# Mutating a nanobody against a bacterial branched-chain-amino-acid aminotransferase

A proline flanked by valines lies on the surface of this bacterial branched-chain-amino-acid aminotransferase, in a loop between a helix and a strand. That stretch forms the middle of the site addressed here by a nanobody (VHH). All structures and binding effects below are computed, and none has been tested by experiment.

Target sequence: MHVMVAAWEWGAYLGDDGINKGIRIRVSSFTRHHVNATMCRAKANGNYMNSMMALQEALHDGYDEALLLDANGFVMEGSGENIFIVRDGVLHTPDLTSALDGITRKTVIELAGEIGVPVVERRITRDEIYIADEAFFTGTAAEVTPIREVDNRQIGSGSRGPITERLQKMYFDQVHGRRETRPEWLAYV

Starting nanobody: QVQLVETGGGLVQPGGSLRLSCAASGFTLRIEFIGWARQVPGKGLEWVSYIQRDGTINYQDSVKGRFTISRDNAKSTVYLQMNSLKPEDTAVYYCATLSIDDETGRPTLSWGQGTQVTVSS

Predicted starting complex, target first:
């Protein structure tokens, strides 16, 4: 089953319930520093160390992943993932000031456009996370992973929301070549 | 404050056409997108089509090829041309826009009052 294959790398880390129901995350005491907007130079700077420390902090406290803020308190990303929130049917994600421009992030933005879900790239405050209707991470390993709880506060219904579920399925189907709604894409081989 | 006024709804037979208009005024903030959402009976609100700040146009899959969104900047009006209408398109259609306060980054989603579209034989 392709669900088992897609969950293999992330499921071994989080379990299948984390991918389907969502994961618990905490906002880290470690921050991301501003870097060149065109490229994050994670190899040569402390952002790798802060990401590693943030993840270990979250795991030690019984969470599945960390969420990092910048020095001014704006939401940036997980330790290796980009974050999205849904509010009133609109998808919001931090702009690319210091976050990696992940391939999965780009794909999810394109998929949202295909189904008519507006996407806004902007600065997001920590408080906006707590009141979101849905939240999820994107990443090469994470694919689309719902977030059910942040800092012991339930997000939305406390499980994967409808926009997250639809994007997760679309992403999975596109990665595995099963999208019948994009004939022009299939013709590019 | 942004004000949005929709017109052009009504009763139409399957296969017919309607053109919705949204007159927009009061823009004092950066507009990220403007477009149309609909409330289908017995279902939630869903986005139909919108124009982003950079001019990009998006359609939900169920209306792609049948609906066309456009704007007339001189009239501050956004249109939704709806062709090949189906009973499933029956809904209250709302014009909507999202603006962002440049100083605070705070988003505000603004809605019109809605206009009824009924597709029935």
């Amino acid at each position: 089953m392709h669900v088992m294959v897609a969950a293999w790398e992330w499921g071994a880390y989080l379990g299948d319930d984390g991918i389907n129901k969502g994961i618990r995350i905490r906002v880290s005491s470690f921050t991301r520093h501003h870097v060149n907007a065109t490229m994050c130079r994670a190899k040569a700077n402390g952002n790798y160390m802060n990401s590693m420390m943030a993840l270990q902090e979250a795991l030690h406290d019984g969470y599945d992943e960390a969420l990092l803020l910048d020095a001014n308190g704006f939401v940036m990303e997980g330790s290796g993932e980009n974050i999205f929130i849904v509010r009133d049917g609109v998808l919001h994600t931090p702009d690319l000031t210091s976050a990696l421009d992940g391939i999965t992030r780009k794909t999810v933005i394109e998929l949202a456009g295909e189904i008519g879900v507006p996407v806004v790239e902007r600065r997001i405050t920590r408080d906006e996370i707590y009141i979101a209707d849905e939240a999820f991470f994107t990443g090469t390993a994470a694919e689309v992973t719902p977030i059910r709880e942040v800092d012991n506060r339930q997000i939305g219904s406390g499980s994967r929301g409808p926009i997250t579920e639809r994007l997760q399925k679309m992403y999975f189907d596109q990665v595995h070549g099963r999208r019948e709604t994009r004939p022009e894409w299939l013709a590019y081989v | 404050q942004v004000q949005l006024v929709e017109t052009g709804g009504g009763l139409v037979q399957p296969g017919g056409s309607l053109r919705l208009s949204c007159a927009a005024s009061g823009f004092t903030l950066r507009i990220e997108f403007i477009g149309w959402a609909r409330q289908v009976p017995g279902k939630g609100l869903e986005w139909v089509s919108y124009i982003q700040r950079d001019g990009t146009i998006n359609y939900q899959d169920s209306v792609k090829g049948r609906f066309t969104i456009s704007r007339d900047n001189a009239k501050s009006t956004v249109y939704l041309q709806m062709n090949s209408l189906k009973p499933e398109d029956t809904a209250v259609y709302y014009c909507a826009t999202l603006s962002i306060d440049d100083e605070t980054g705070r988003p505000t989603l603004s809605w019109g009052q809605g206009t009824q579209v009924t597709v029935s034989s």

Numbering runs sequentially along each chain, without an antibody numbering scheme. In the starting model, nanobody F33, W47 and Y50 gather around that proline, target P118. CDR3 reaches target V90, H92 and R122, while nanobody N58 hydrogen-bonds to the backbone of target G113. Each variant is built on, and compared with, the parent sequence, meaning the best design so far.

## G105E

Nanobody G105, in CDR3, only grazes target R122 and R123. Replacing it with glutamate gives a predicted gain, and G105E enters the parent sequence.

E105 packs against R123 and forms a salt bridge with it. Glycine has no side chain to offer an arginine, so the added reach and complementary charge are the likely source of the improvement.

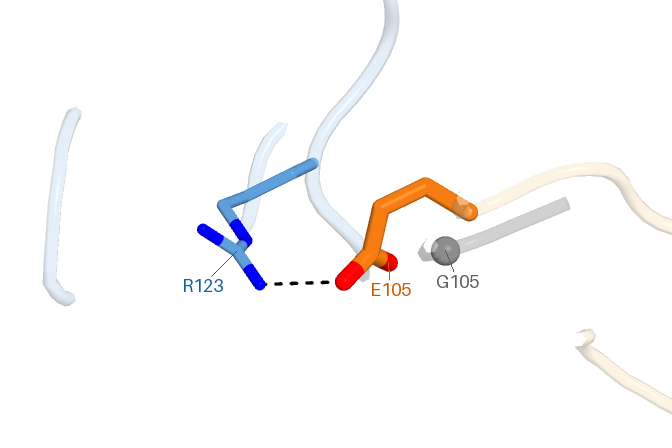
G105E beside target R123, with the old side chain in gray, the new one in orange and target residues in blue. Only one of the repeated predictions is pictured each time, with dashes for its possible hydrogen bonds; the discussion ignores those that don't recur across predictions.

## E32D

In CDR1, nanobody E32 rests against V120 on a target strand. The aspartate variant underperforms in silico and is set aside.

The model cannot place this variant with confidence, so its contacts are unknown. Aspartate keeps the charge but is one methylene shorter, which suggests that glutamate's length matters for lying against the valine.

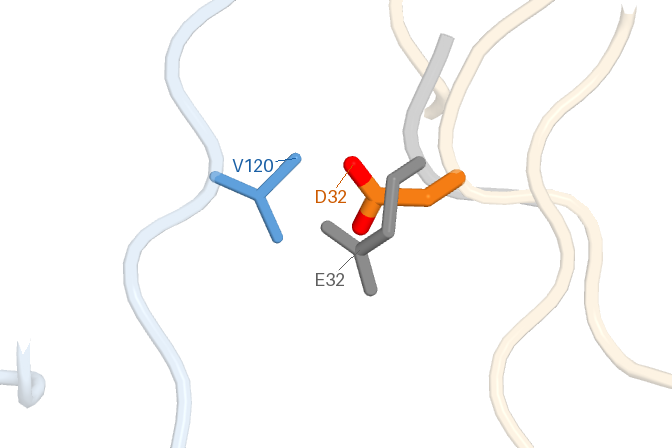
E32D and target V120.

## E32D and I100V

This variant combines E32D, at the V120 contact, with I100V in CDR3, where the isoleucine only brushes target R122 in the parent sequence. The result is a large predicted loss, and neither mutation is kept.

No reliable pose emerges. The drop is steeper than for E32D alone, so trimming I100 seems to add a cost, at least in this combination. Its light contact does not explain why.

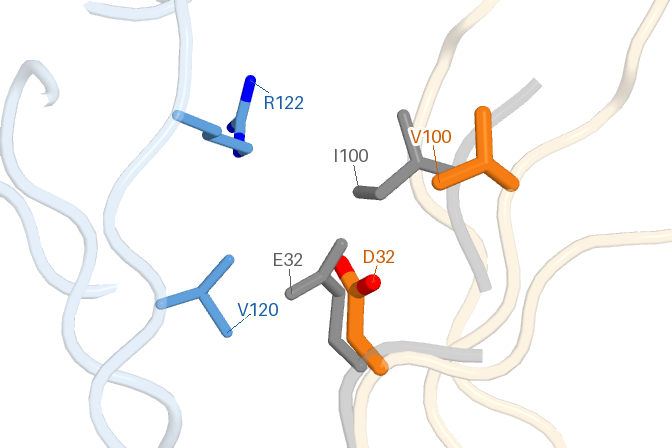
E32D and I100V laid onto the earlier design's pose, with target V120 and R122.

## F33M and L98S

Nanobody F33 in CDR1 covers target V90, P118 and V120, and L98 in CDR3 leans on the same valines. Changing them to methionine and serine is expected to reduce affinity sharply, so the parent sequence stands.

The binding geometry becomes uncertain. Methionine lacks a flat ring and serine is small and polar, so the pair plausibly leaves this hydrophobic patch poorly covered. Their separate contributions are unknown.

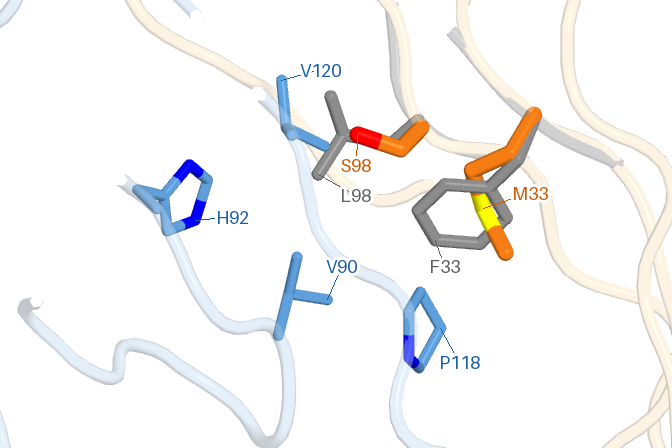
F33M and L98S laid onto the earlier design's pose, with target V90, H92, P118 and V120.

## Y59L and P107V

Y59, in the nanobody's CDR2, skims target G113, E114 and G116, while P107 in CDR3 sits against target H92 and R122. With leucine and valine in their places, the variant shows a predicted loss and is dropped.

Here too, the model settles on no dependable pose. Proline restricts the backbone as well as providing a packing surface, so its removal may loosen CDR3, although Y59L could also contribute.

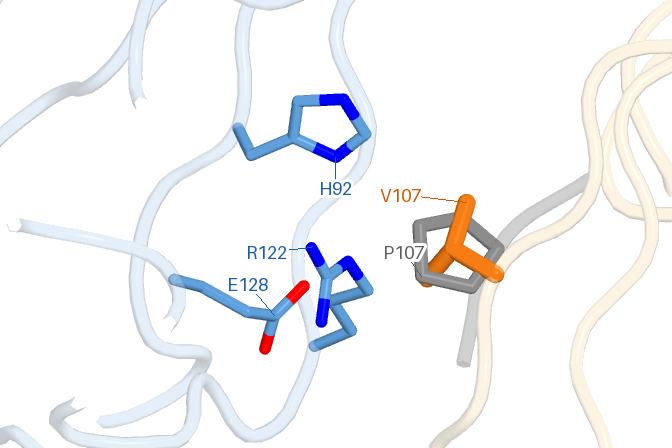
P107V with target H92, R122 and E128.

## F33Y and Y59F

These mutations add a hydroxyl to nanobody F33, over target V90, P118 and V120, and remove one from Y59, which lightly touches the target's helix end. The variant underperforms badly in silico and is not carried forward.

Its placement is unresolved. Burying a hydroxyl among nonpolar side chains is costly without a hydrogen-bond partner, which makes F33Y a reasonable suspect, but Y59F cannot be excluded.

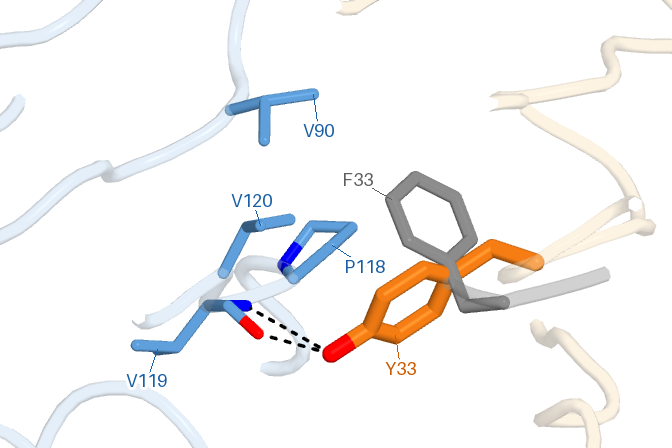
F33Y with target V90, P118, V119 and V120.

## I57P and Y59T

Both positions lie in CDR2, where I57 has no persistent target contact and Y59 makes only glancing ones with target G113, E114 and G116. Proline and threonine together bring a large predicted gain, and both join the parent sequence.

P57 still has no stable contact, and T59 just grazes G113. The larger changes occur nearby: framework residues Q60 and D61 now pack against target I115 and E114, respectively. Nanobody Y50 gives up its packing on G116 and V117, along with its hydrogen bond to the V117 backbone.

A stiffer backbone and a smaller side chain may let this segment settle differently against the target helix. Neither mutation can be credited alone.

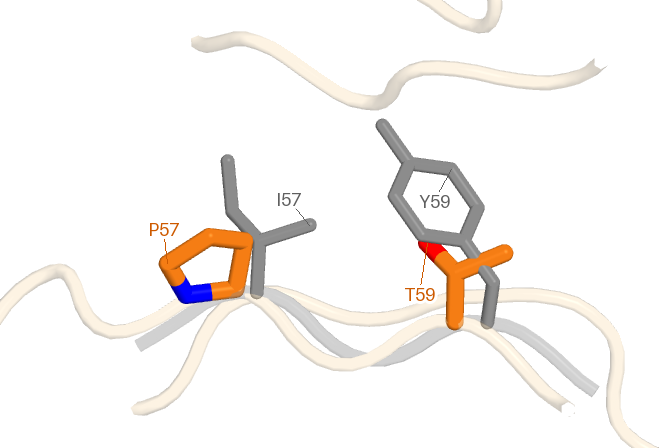
Y59T and I57P, with no target residue close enough to be drawn.

## N58Y

Between the new proline and threonine, nanobody N58 packs against G113 in the target helix. Tyrosine here is expected to reduce affinity substantially, and it is not adopted.

Y58 still touches G113. Nanobody Y50 regains its packing and backbone hydrogen bond with target V117, while W47 loses contact with target G116. The bulky ring may push the neighboring residues into a less favorable fit. A restored hydrogen bond does not guarantee a better interface overall.

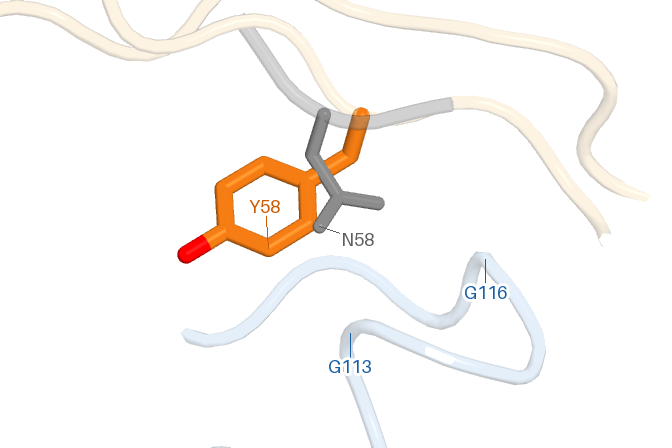
N58Y with target G113 and G116.

## Y50W and E105Q

Nanobody Y50 now rests on target P118, and E105 packs against target F74 and R123 while forming its salt bridge to R123. Switching to tryptophan and glutamine produces a predicted loss, leaving the parent sequence unchanged.

W50 spreads across G116, V117 and P118, but nanobody N58 and Q60 lose their packing on G113 and I115. Q105 keeps its packing and makes a backbone hydrogen bond to R122, yet being neutral it forms no salt bridge. The missing charge, the disturbed helix contacts or both could be responsible.

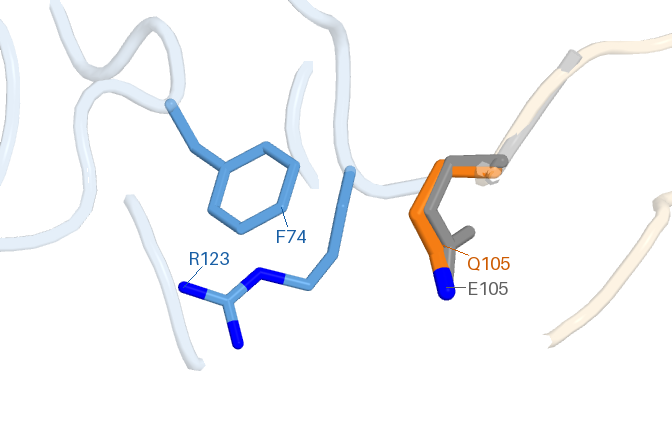
E105Q with target F74 and R123.

## F33L and P107L

Leucine replaces both nanobody F33, which covers target V90, P118 and V120, and P107, which meets target H92 and R122. The predicted loss is large, and the variant is discarded.

The model finds no trustworthy arrangement for the complex. Leucine is hydrophobic but reproduces neither an aromatic face nor proline's backbone constraint. Shape probably matters at one or both positions, in line with the earlier variants that change them.

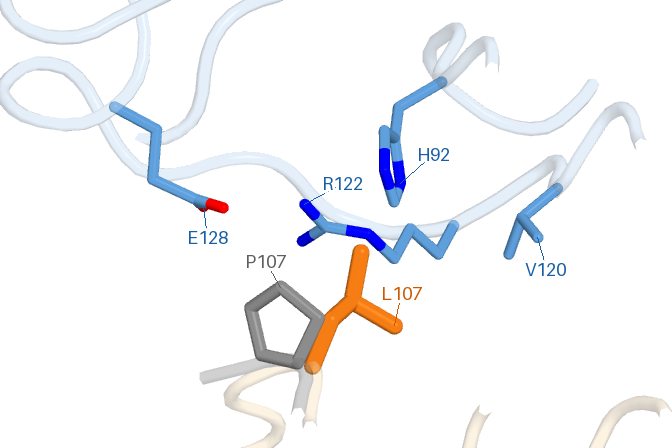
P107L laid onto the earlier design's pose, with target H92, V120, R122 and E128.

## N58Y and E105G

Here tyrosine replaces nanobody N58 beside target G113, and E105, the partner of target F74 and R123, reverts to glycine. This combination underperforms by a wide margin in silico, so N58 and E105 stay.

Y58 remains against G113. G105 makes a backbone hydrogen bond to R122, but the salt bridge and side-chain packing disappear. Losing them probably hurts, though N58Y alone already gives a large predicted loss.

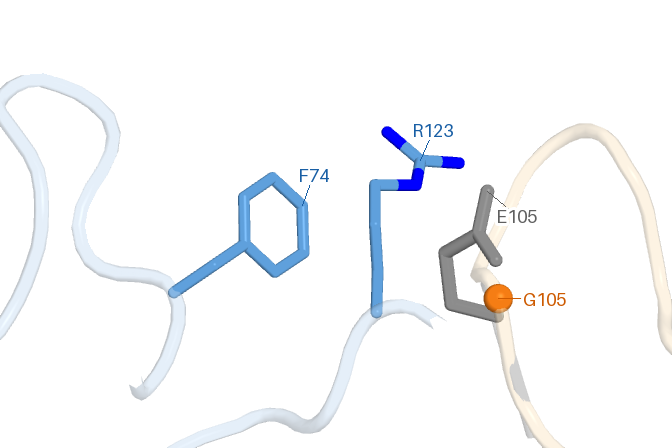
E105G with target F74 and R123.

## N58I and T104I

Isoleucine goes in at nanobody N58, which contacts target G113, and at T104, a CDR3 residue with no lasting target contact. The pair is expected to reduce affinity and is not retained.

I58 keeps the G113 contact, and I104 finds no steady partner. Elsewhere, nanobody L98 shifts from target V90 to V120. That hints at a change in how CDR3 sits, but the contacts do not reveal which mutation is responsible.

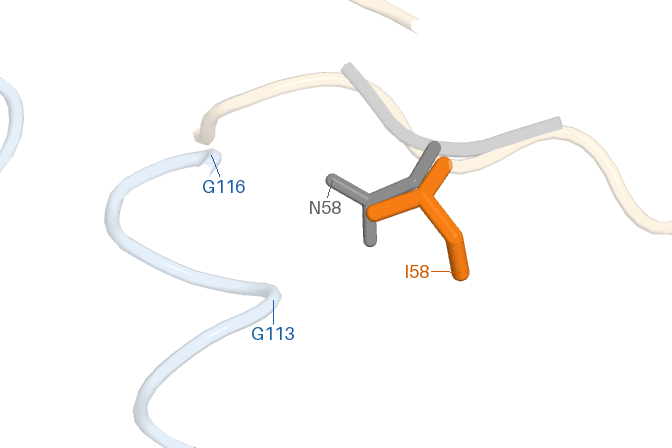
N58I with target G113 and G116.

## Q52K and N58I

This variant pairs N58I, again beside target G113, with Q52K in CDR2, where the glutamine lightly brushes target V119. It outperforms the parent sequence in silico, and both mutations are carried forward.

I58 packs on G113, while K52 has no consistent target contact, so the contacts offer little explanation. Lysine might help through longer-range attraction to acidic target residues. Because N58I appears in both a predicted loss and a predicted gain, its partner mutation evidently matters, and its own effect remains unresolved.

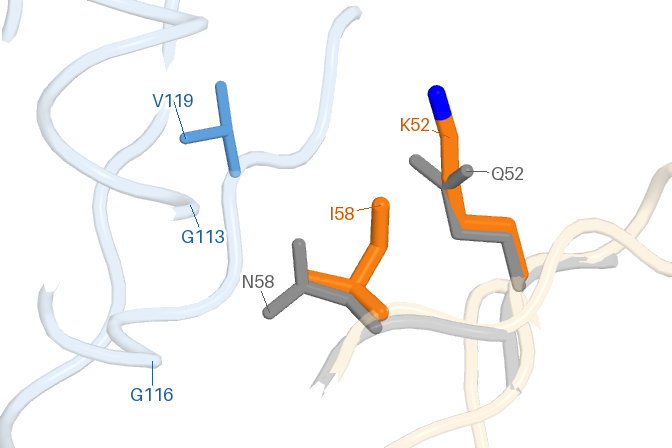
N58I and Q52K with target G113, G116 and V119.

## E105D

In the updated parent sequence, nanobody E105 packs against target F74 and pairs with R123. Shortening it to aspartate leaves predicted affinity essentially unchanged, and glutamate is kept.

D105 loses the F74 packing but preserves the R123 salt bridge and adds a backbone hydrogen bond to R122. Charge appears to matter more than exact length here, in contrast to position 32.

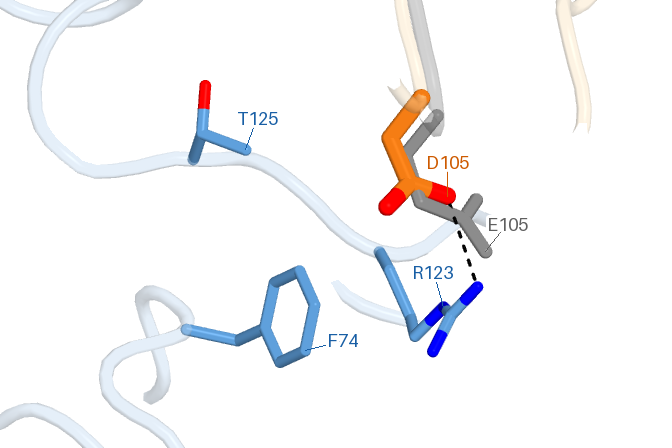
E105D with target F74, R123 and T125.

## R30D and L109M

Nanobody R30 in CDR1 has no sustained target contact, and L109 in CDR3 grazes target D88 and V90. Aspartate and methionine at these positions give a predicted loss, so both are left out.

D30 likewise has no steady partner, and M109 retains only a light touch on V90. These small differences do not account for the result, although the charge reversal could alter CDR1 or longer-range electrostatics.

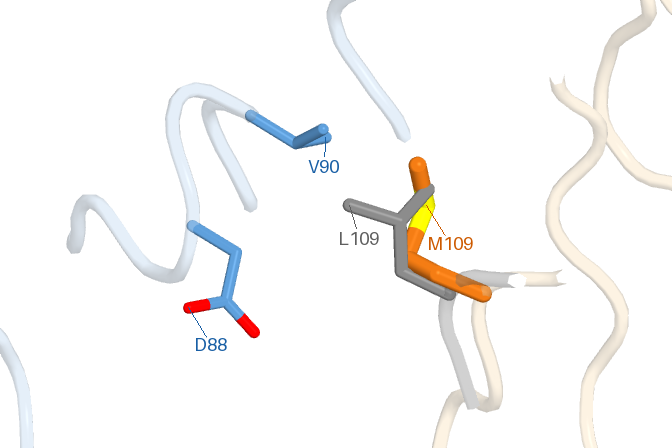
L109M with target D88 and V90.

## The final design

The best design overall carries Q52K, I57P, N58I, Y59T and G105E. It far outperforms the starting nanobody in silico, and its interface is modeled with confidence.

Final nanobody: QVQLVETGGGLVQPGGSLRLSCAASGFTLRIEFIGWARQVPGKGLEWVSYIKRDGTPITQDSVKGRFTISRDNAKSTVYLQMNSLKPEDTAVYYCATLSIDDETERPTLSWGQGTQVTVSS

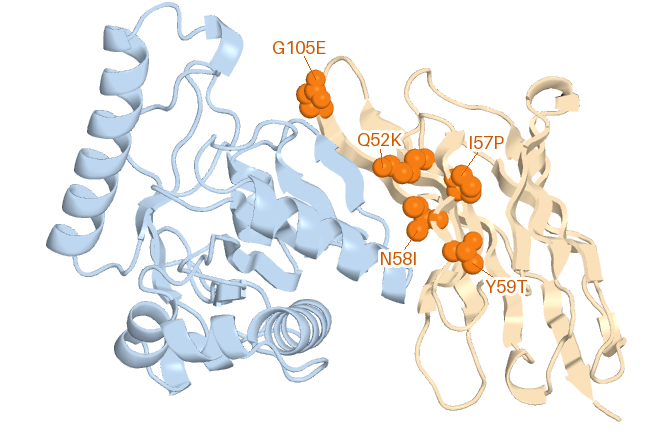
The whole final complex, with the target in pale blue, the nanobody in pale orange and side chains that differ from the start as orange spheres.

## What this target wants from a binder

The predictions favor close hydrophobic cover over target V90, P118 and V120, supplied by nanobody F33, W47, Y50 and L98, with the longer glutamate at position 32 against V120. W47 also hydrogen-bonds to the backbone of target G89.

In CDR3, they favor proline at 107 against target H92 and R122, and either acidic residue at 105 for target R123. The final model also pairs nanobody R106 with target D127.

At the target helix, the favored arrangement combines P57 and T59, with K52 and I58 as a further pair. Nanobody I58 meets G113, Q60 meets I115, and D61 forms a backbone hydrogen bond with E114 despite their like charges.

The predictions argue against aspartate at 32, tyrosine at 58 and removing the charge at 105. Every variant that replaces F33 or P107 also fares worse in silico, so both are best preserved, although neither is ever mutated alone.